Client: The target is a thioesterase domain-containing protein from Rhodospirillales.

Target sequence: MAHPTDWTLEHVRRHIEEGLPLVPLFNLEVVEASPERGLLRLNEGAPVRRPGGSVAGPVQFALADVATYALILAVKRDPAAVTVDMAINFLRPAMTLPLLAEATTLRAGRRLFTADVRISEEASGKLVAQATTTYALSDWAGQ

Starting minibinder: SKYEITFKDGDERARYVVDPDEDNKKYNVQAAILAAFEFDDEFGDFADYDEDDPYSISIRRIS

Folding the sequences together gives this model.
Amino acid sequence: MAHPTDWTLEHVRRHIEEGLPLVPLFNLEVVEASPERGLLRLNEGAPVRRPGGSVAGPVQFALADVATYALILAVKRDPAAVTVDMAINFLRPAMTLPLLAEATTLRAGRRLFTADVRISEEASGKLVAQATTTYALSDWAGQ
Amino acid sequence: SKYEITFKDGDERARYVVDPDEDNKKYNVQAAILAAFEFDDEFGDFADYDEDDPYSISIRRIS
């Protein structure tokens, strides 16, 4: 009954905001959730910076994880998918906000979903981090 | 589930194992990320990494 049959962007936003506490905590915004990409924005407003002014690495990690999840909702409609592996490389200090995280599919298998996530400063376009994420997909049918 | 968190700047600098609340499994990875945020703050020296040895974080579910 409550299962969505089509995931609109608004349904994805609601699901993510209600189900993932880090989303409101870090002021993350789902910008796009489509088969082409999951796109999230880290906005101003939450205390996400290190003492030196750069955006903290774990916050960028969270941004990449949620961007992948938004992509999975759009491609697989699998809200029970869970992260099993993620590695992020910080390529440049992230000094300005907003940041954009763009997740695109590397492999959409039956049991595993692997994505590439690129994080950039929105204003300059500079790439600040890259992540590779893997989720375990659920067996919806149980068959 | 337990997650292994590794911090590196070319060489491994720190490794932690966390076991977030299993009664709320949909938040397990997010709890691990929050723990890593606390560790990053405690190891503020990550900002001193050499640009030739980029700083990285990995998380892996291990049970």

Consultant: All structures and binding outcomes here come from assessing computer-modelled interfaces, not from measurement.

Client: Say whether R60H raises binding.

Consultant: It doesn't; predicted binding is flat. Arg60, on the binder's third strand, only grazes the target's Val84 and Asp85. Histidine makes a hydrogen bond to Asp85, but with no evident benefit, so the starting design remains the incumbent.

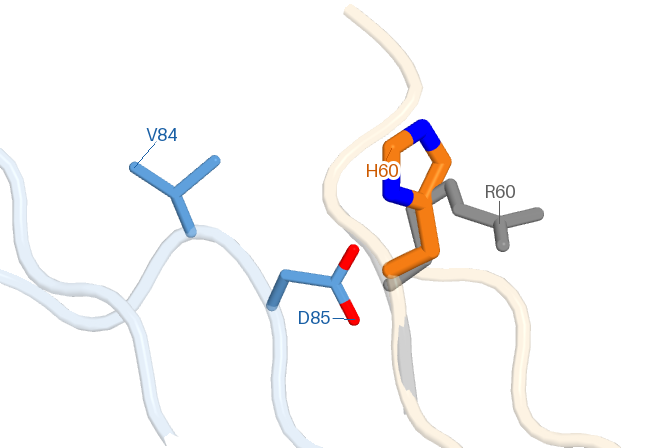
R60H beside target Val84 and Asp85, with the old side chain gray, the new one orange and target residues blue. Dashes in these pictures mark polar contacts in a single prediction; the text goes by what most predictions agree on, which may be fewer bonds.

Client: Would I59T disrupt binding to the target?

Consultant: Yes, binding is predicted to suffer. On that same strand, Ile59 rests against the target's Phe61 and forms a backbone hydrogen bond with its Met86. The threonine variant has no reliable pose, though a smaller, polar side chain probably covers that aromatic ring poorly. Isoleucine stays.

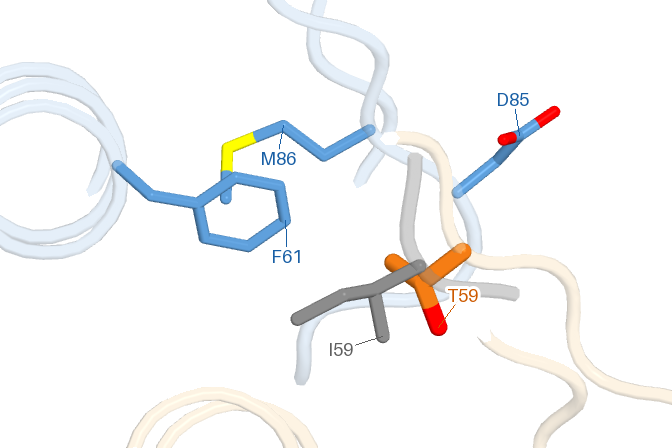
I59T with target Phe61, Asp85 and Met86.

Client: Suppose someone swapped in G44E. Would that be an upgrade for binding?

Consultant: No, more of a wash in the model. Gly44, in the binder's helix, hydrogen-bonds through its backbone to the target's Arg50. Glutamate preserves that bond and adds contact with target Pro51, but forms no salt bridge with the arginine. The incumbent stands.

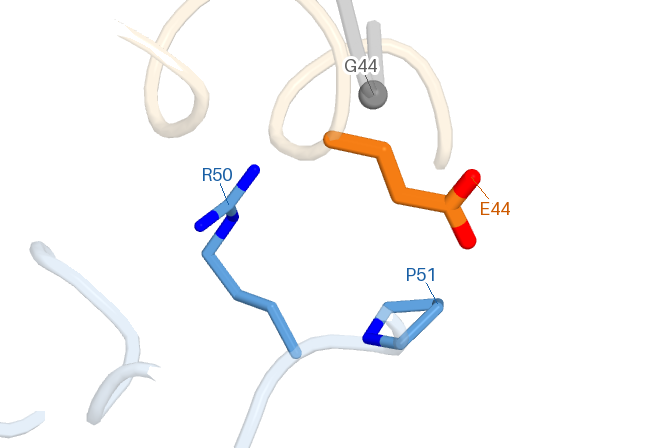
G44E near target Arg50 and Pro51.

Client: Should I expect V29K, Q30Y, S56L and I57Y together to boost binding?

Consultant: No, expect a decline. In the binder's helix, Val29 touches target Thr83, and Gln30 meets Leu20 and Leu22. On its strand, Ser56 lies against target Asn89, while Ile57 nestles among Gly57, Pro58, Phe61 and Phe90 and pairs with the Ile88 backbone. The variant cannot be placed with confidence. Tyrosine might crowd the space Ile57 fills, but no single mutation can be blamed, and all are dropped.

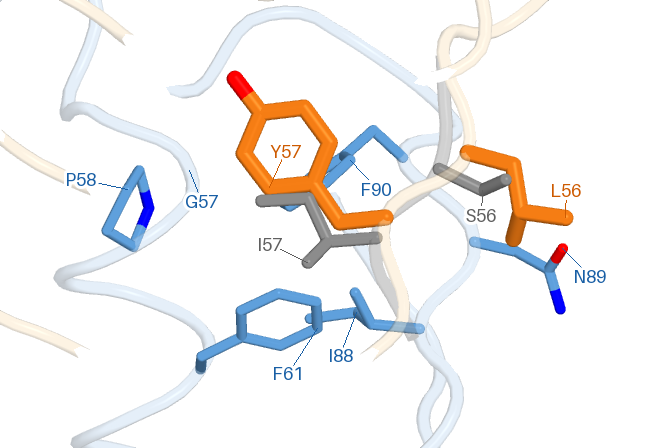
I57Y and S56L with target Gly57, Pro58, Phe61, Ile88, Asn89 and Phe90.

Client: Summarise the binding consequence of the R61K variant for the target.

Consultant: Essentially unaltered binding is predicted. The binder's Arg61 sits against target Val84 and shares a backbone hydrogen bond with it. Lysine does both and retains the positive charge, so this link in the strand pairing seems not to need arginine specifically. The incumbent is unchanged.

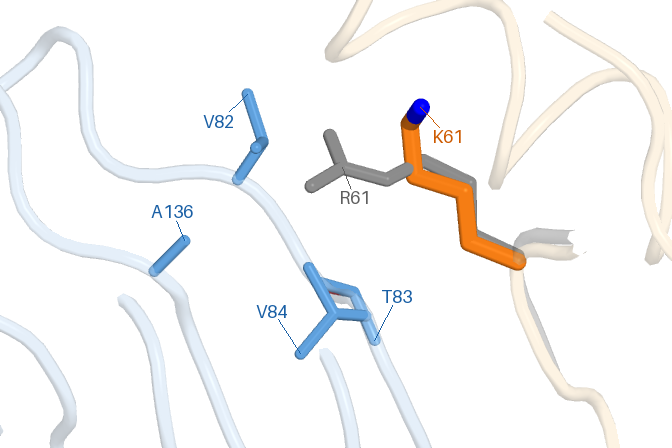
R61K among target Val82, Thr83, Val84 and Ala136.

Client: Say whether F37L raises binding.

Consultant: It does, according to the prediction. Phe37, on the binder's helix, contacts the target's Ala56, Pro58 and Val59. Leucine keeps Pro58 and trades the others for Phe26, while the binder's Gln30 gains a hydrogen bond to the backbone of target Leu22. A smaller hydrophobic side chain may let the helix settle more comfortably. F37L joins the incumbent.

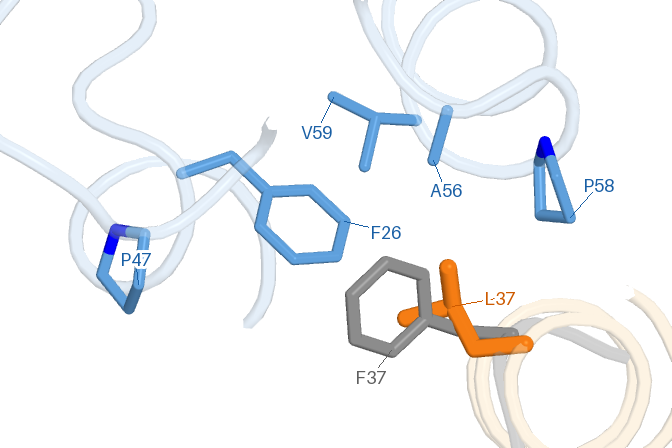
F37L with target Phe26, Ala56, Pro58 and Val59.

Client: Would K26F, D40N, I59L and R61D together disrupt binding?

Consultant: No, modelled binding looks undisturbed. In the binder's helix, Lys26 only brushes target Gly19 and Val82, whereas phenylalanine lies against Leu20 and Tyr69. Replacing the binder's Asp40 with neutral asparagine keeps contact with target Pro58 but loses the salt bridge and backbone hydrogen bond to Arg50. On the strand, Leu59 and Asp61 preserve their predecessors' contacts. Gains and losses may cancel, but this round cannot separate them, and none is carried forward.

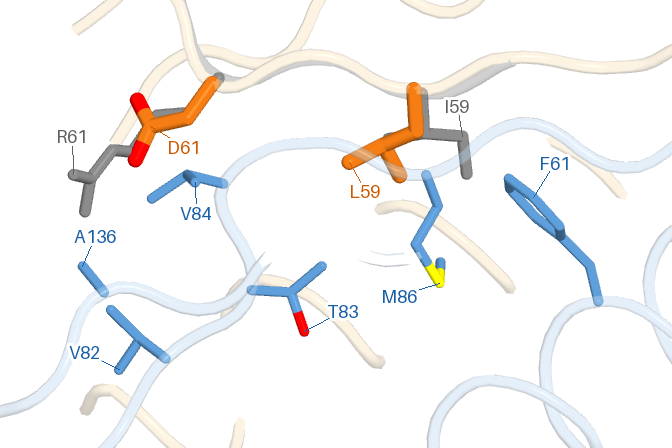
I59L and R61D with target Phe61, Val82, Thr83, Val84 and Met86.

Client: Suppose someone swapped in V29I. Would that be an upgrade?

Consultant: Yes, a predicted upgrade. Valine and isoleucine at this helix position both lean on the target's Thr83, so no new partner explains it. The extra carbon plausibly fills the space more snugly while keeping the side chain branched and nonpolar. The incumbent now carries V29I alongside F37L.

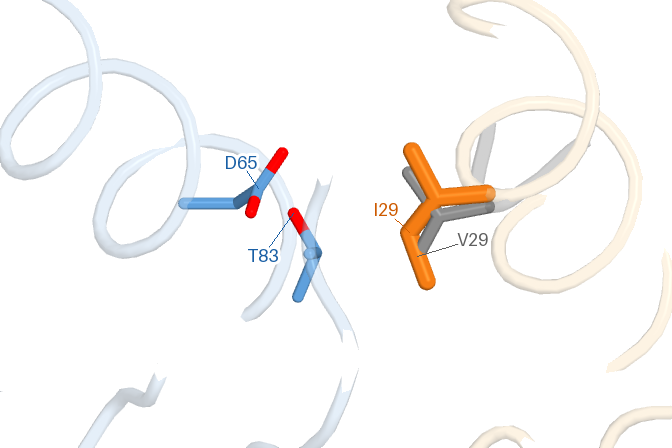
V29I beside target Asp65 and Thr83.

Client: Should I expect I33N to boost binding?

Consultant: No, expect a steep decline. Ile33 projects from the binder's helix into a hydrophobic patch formed by the target's Leu22, Pro58, Phe61 and Ala62. With asparagine, no dependable pose emerges. Burying an amide among groups that offer it few hydrogen bonds is likely to be costly, and Ile33 is retained.

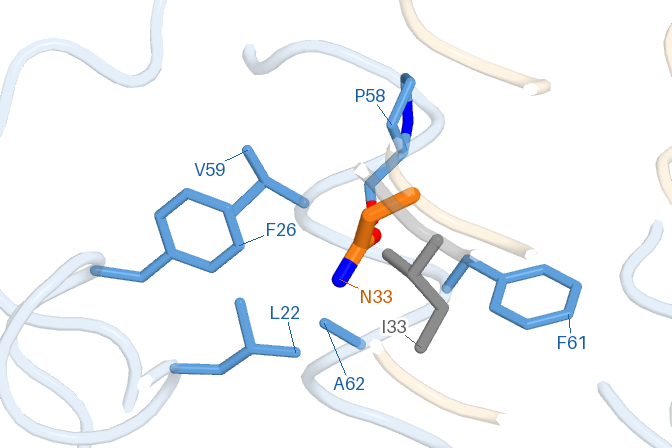
I33N amid target Leu22, Phe26, Pro58, Val59, Phe61 and Ala62.

Client: Summarise the binding consequence of the D40E variant.

Consultant: Enhanced binding, as computed. The binder's Asp40 touches target Pro58 and holds Arg50 through a salt bridge and a backbone hydrogen bond. Glutamate keeps Pro58 and, in this model, exchanges the Arg50 interactions for a hydrogen bond to the backbone of target Gly57. Its longer reach may be what helps. D40E enters the incumbent.

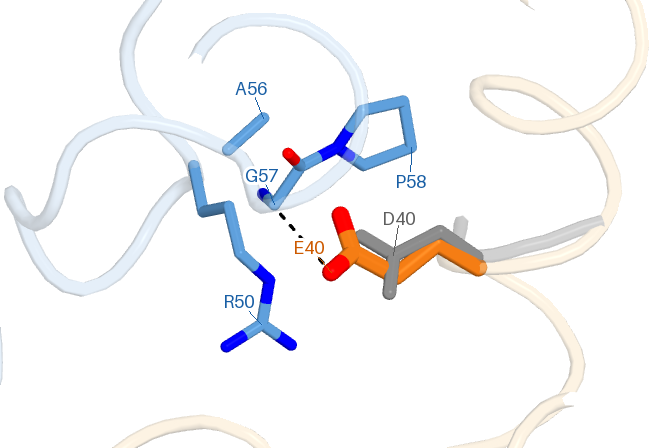
D40E with target Arg50, Ala56, Gly57 and Pro58.

Client: Say whether Q30E raises binding.

Consultant: It doesn't; computed binding is about level. Like the binder's Gln30, the similarly shaped glutamate lies against target Leu20 and Leu22 and hydrogen-bonds to the Leu22 backbone. Elsewhere, the binder's Glu40 picks up a salt bridge with target Arg50, without a clear payoff. The incumbent keeps glutamine.

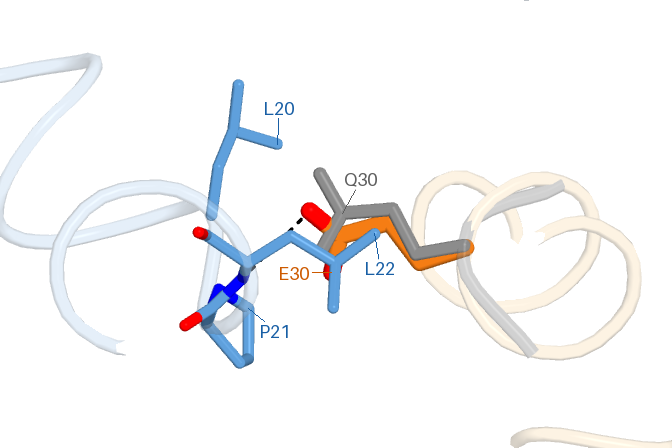
Q30E alongside target Leu20, Pro21 and Leu22.

Client: Would I59R disrupt binding to the target?

Consultant: Yes, severely, the model suggests. The binder's Ile59 covers target Phe61 and pairs with the Met86 backbone, and the arginine variant yields no trustworthy pose. A long, charged side chain presumably suits this nonpolar spot badly. As with threonine, the mutation is discarded.

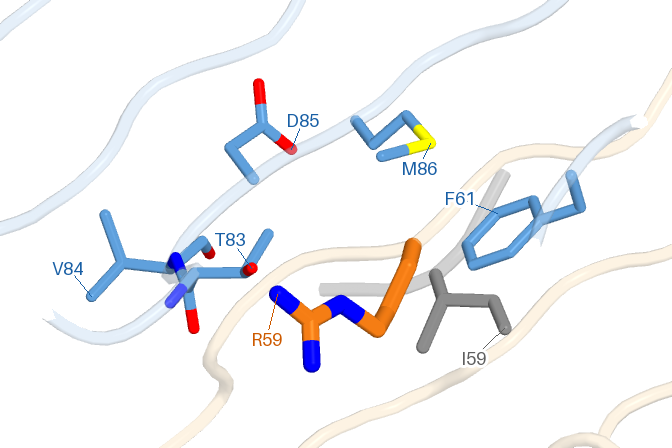
I59R with target Phe61, Thr83, Val84, Asp85 and Met86.

Client: Suppose someone swapped in Y49F. Would that be an upgrade?

Consultant: No, the prediction is a wash. Tyr49, in a binder loop, rests on the target's Phe90, Arg92 and Pro93, while phenylalanine finds no consistent contact here. Meanwhile target Arg50 gains a salt bridge with the binder's Glu40 and a hydrogen bond with its Gly44 backbone. Those may compensate, or the loop contact may matter little. The incumbent holds.

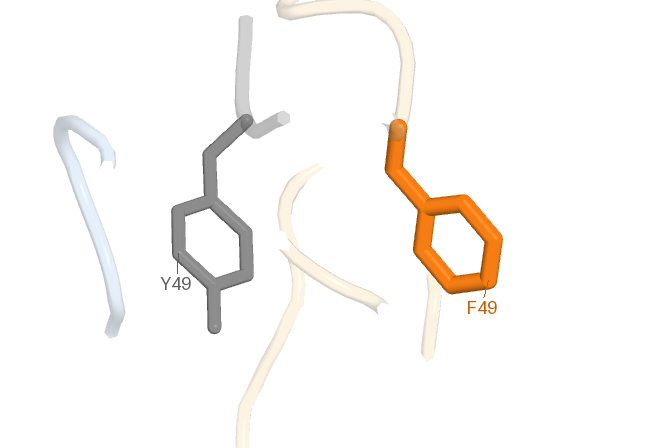
Y49F with the old binder overlaid on the new pose, and no target residue near enough to draw.

Client: Should I expect I59L alone to boost binding?

Consultant: No, expect a large drop. Leucine still meets target Phe61 and pairs with Met86. Elsewhere, the binder's Ile33 loses target Pro58 and its Arg60 loses Asp85, although its Glu40 gains a salt bridge to Arg50 and its Tyr49 gains packing and a hydrogen bond with Leu91.

Different branching may shift how the binder sits, but the contacts don't readily explain so large a loss. Leucine was also tolerated in the combination in round seven, on an earlier incumbent, so its cost seems to depend on context. Ile59 stays.

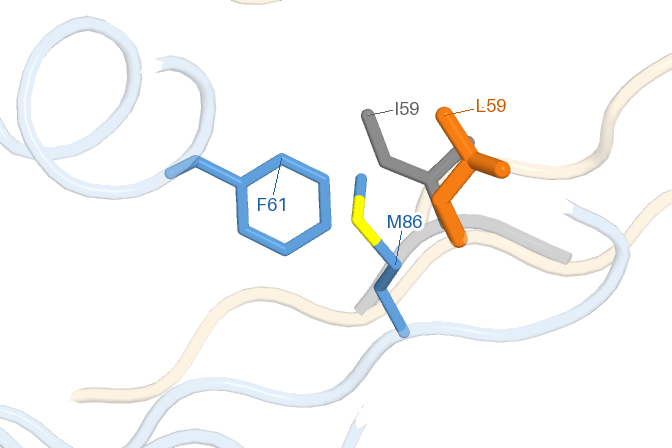
I59L beside target Phe61 and Met86.

Client: Summarise the binding consequence of the K26L variant.

Consultant: Little or no change is predicted. In the current incumbent, Lys26 on the helix lies against target Leu20 and Tyr69 and hydrogen-bonds to the Pro79 backbone. Leucine keeps the packing but cannot make that bond. The lysine's carbon chain apparently already supplies comparable nonpolar contact, and it remains in place.

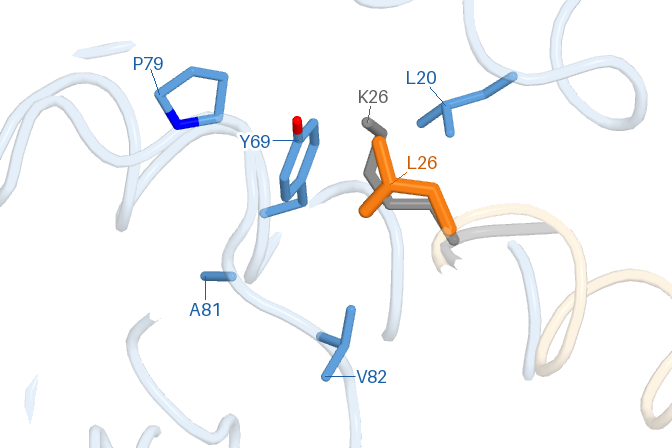
K26L with target Leu20, Tyr69, Pro79, Ala81 and Val82.

Client: Say whether A47K raises binding.

Consultant: It doesn't; modelled binding hardly moves. Ala47, in a binder loop, only skims target Arg50, and lysine just as lightly skims Ser54. The binder's Glu40 gains the Arg50 salt bridge and its Tyr49 touches target Leu91, to no apparent advantage. This side chain seems peripheral, and the incumbent keeps alanine.

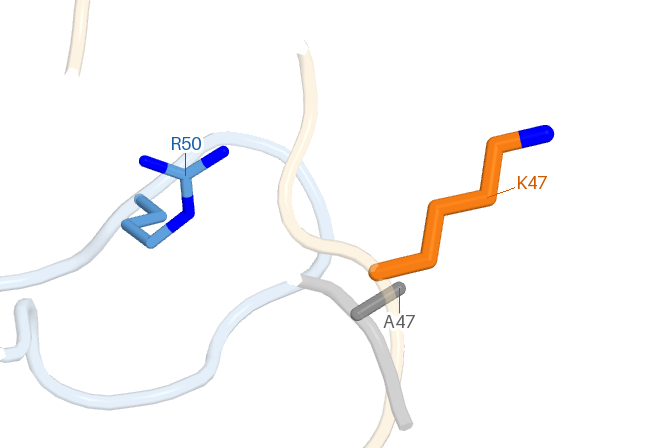
A47K near target Arg50.

Client: Would D9H, Q30E, G44L and Y49F together disrupt binding?

Consultant: No, they are predicted to enhance it. Position 9, on the binder's first strand, has no lasting target contact as either residue. Glu30 preserves glutamine's interactions with target Leu20 and Leu22, and Phe49 here keeps tyrosine's contacts with target Phe90, Arg92 and Pro93. The binder's Gly44 has no stable partner in the incumbent, whereas leucine lies against target Arg50, which also gains a salt bridge from the binder's Asp41.

Q30E and Y49F each made little difference alone, so the new contacts around Arg50 are a plausible explanation, but no single mutation can take the credit. The whole set is adopted.

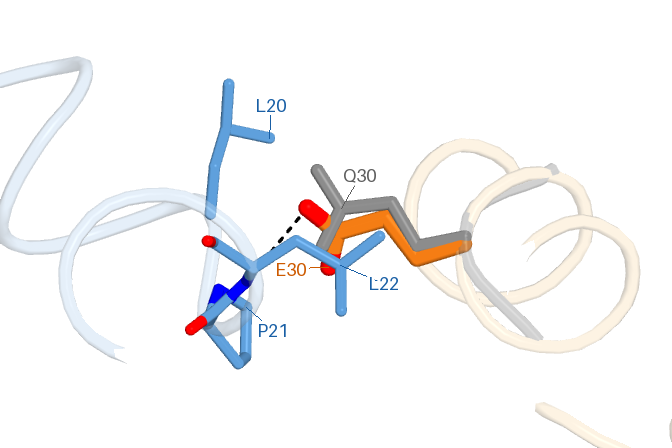
Q30E with target Leu20, Pro21 and Leu22.

Client: Which design comes out best overall?

Consultant: That last one, carrying D9H, V29I, Q30E, F37L, D40E, G44L and Y49F. It is predicted to bind far better than the starting design, with a confidently modelled interface.

Final sequence: SKYEITFKHGDERARYVVDPDEDNKKYNIEAAILAALEFEDEFLDFADFDEDDPYSISIRRIS

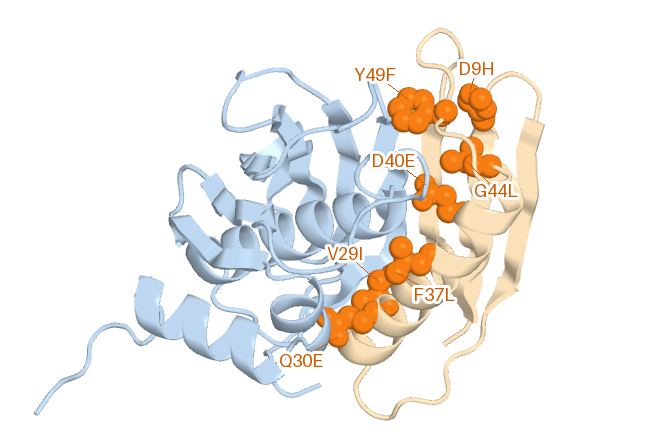
The final complex, with the target pale blue, the binder pale orange and side chains that differ from the start as orange spheres.

Client: What does this target want from a binder?

Consultant: The predictions favor a helix laid over its hydrophobic patch and a strand paired along its backbone at Val84, Met86, Ile88 and Phe90. Binder positions 33, 57 and 59 converge on target Phe61, and isoleucine is the favored choice at each, though 57 was only changed in combination. On the helix, they prefer isoleucine at 29 against target Thr83, and leucine over phenylalanine at 37 against Phe26 and Pro58.

They also favor glutamate at binder position 40, within reach of the target's Gly57 backbone and Arg50. In the final model, that arginine forms salt bridges with the binder's Glu40, Asp41 and Asp48 and touches its Leu44, although gaining a bridge there did not reliably help. Binder positions 26, 30, 47, 49, 60 and 61 tolerated the alternatives tried singly.

What the predictions advise against is a polar side chain at binder position 33 and a polar or charged one at 59, where even leucine is risky.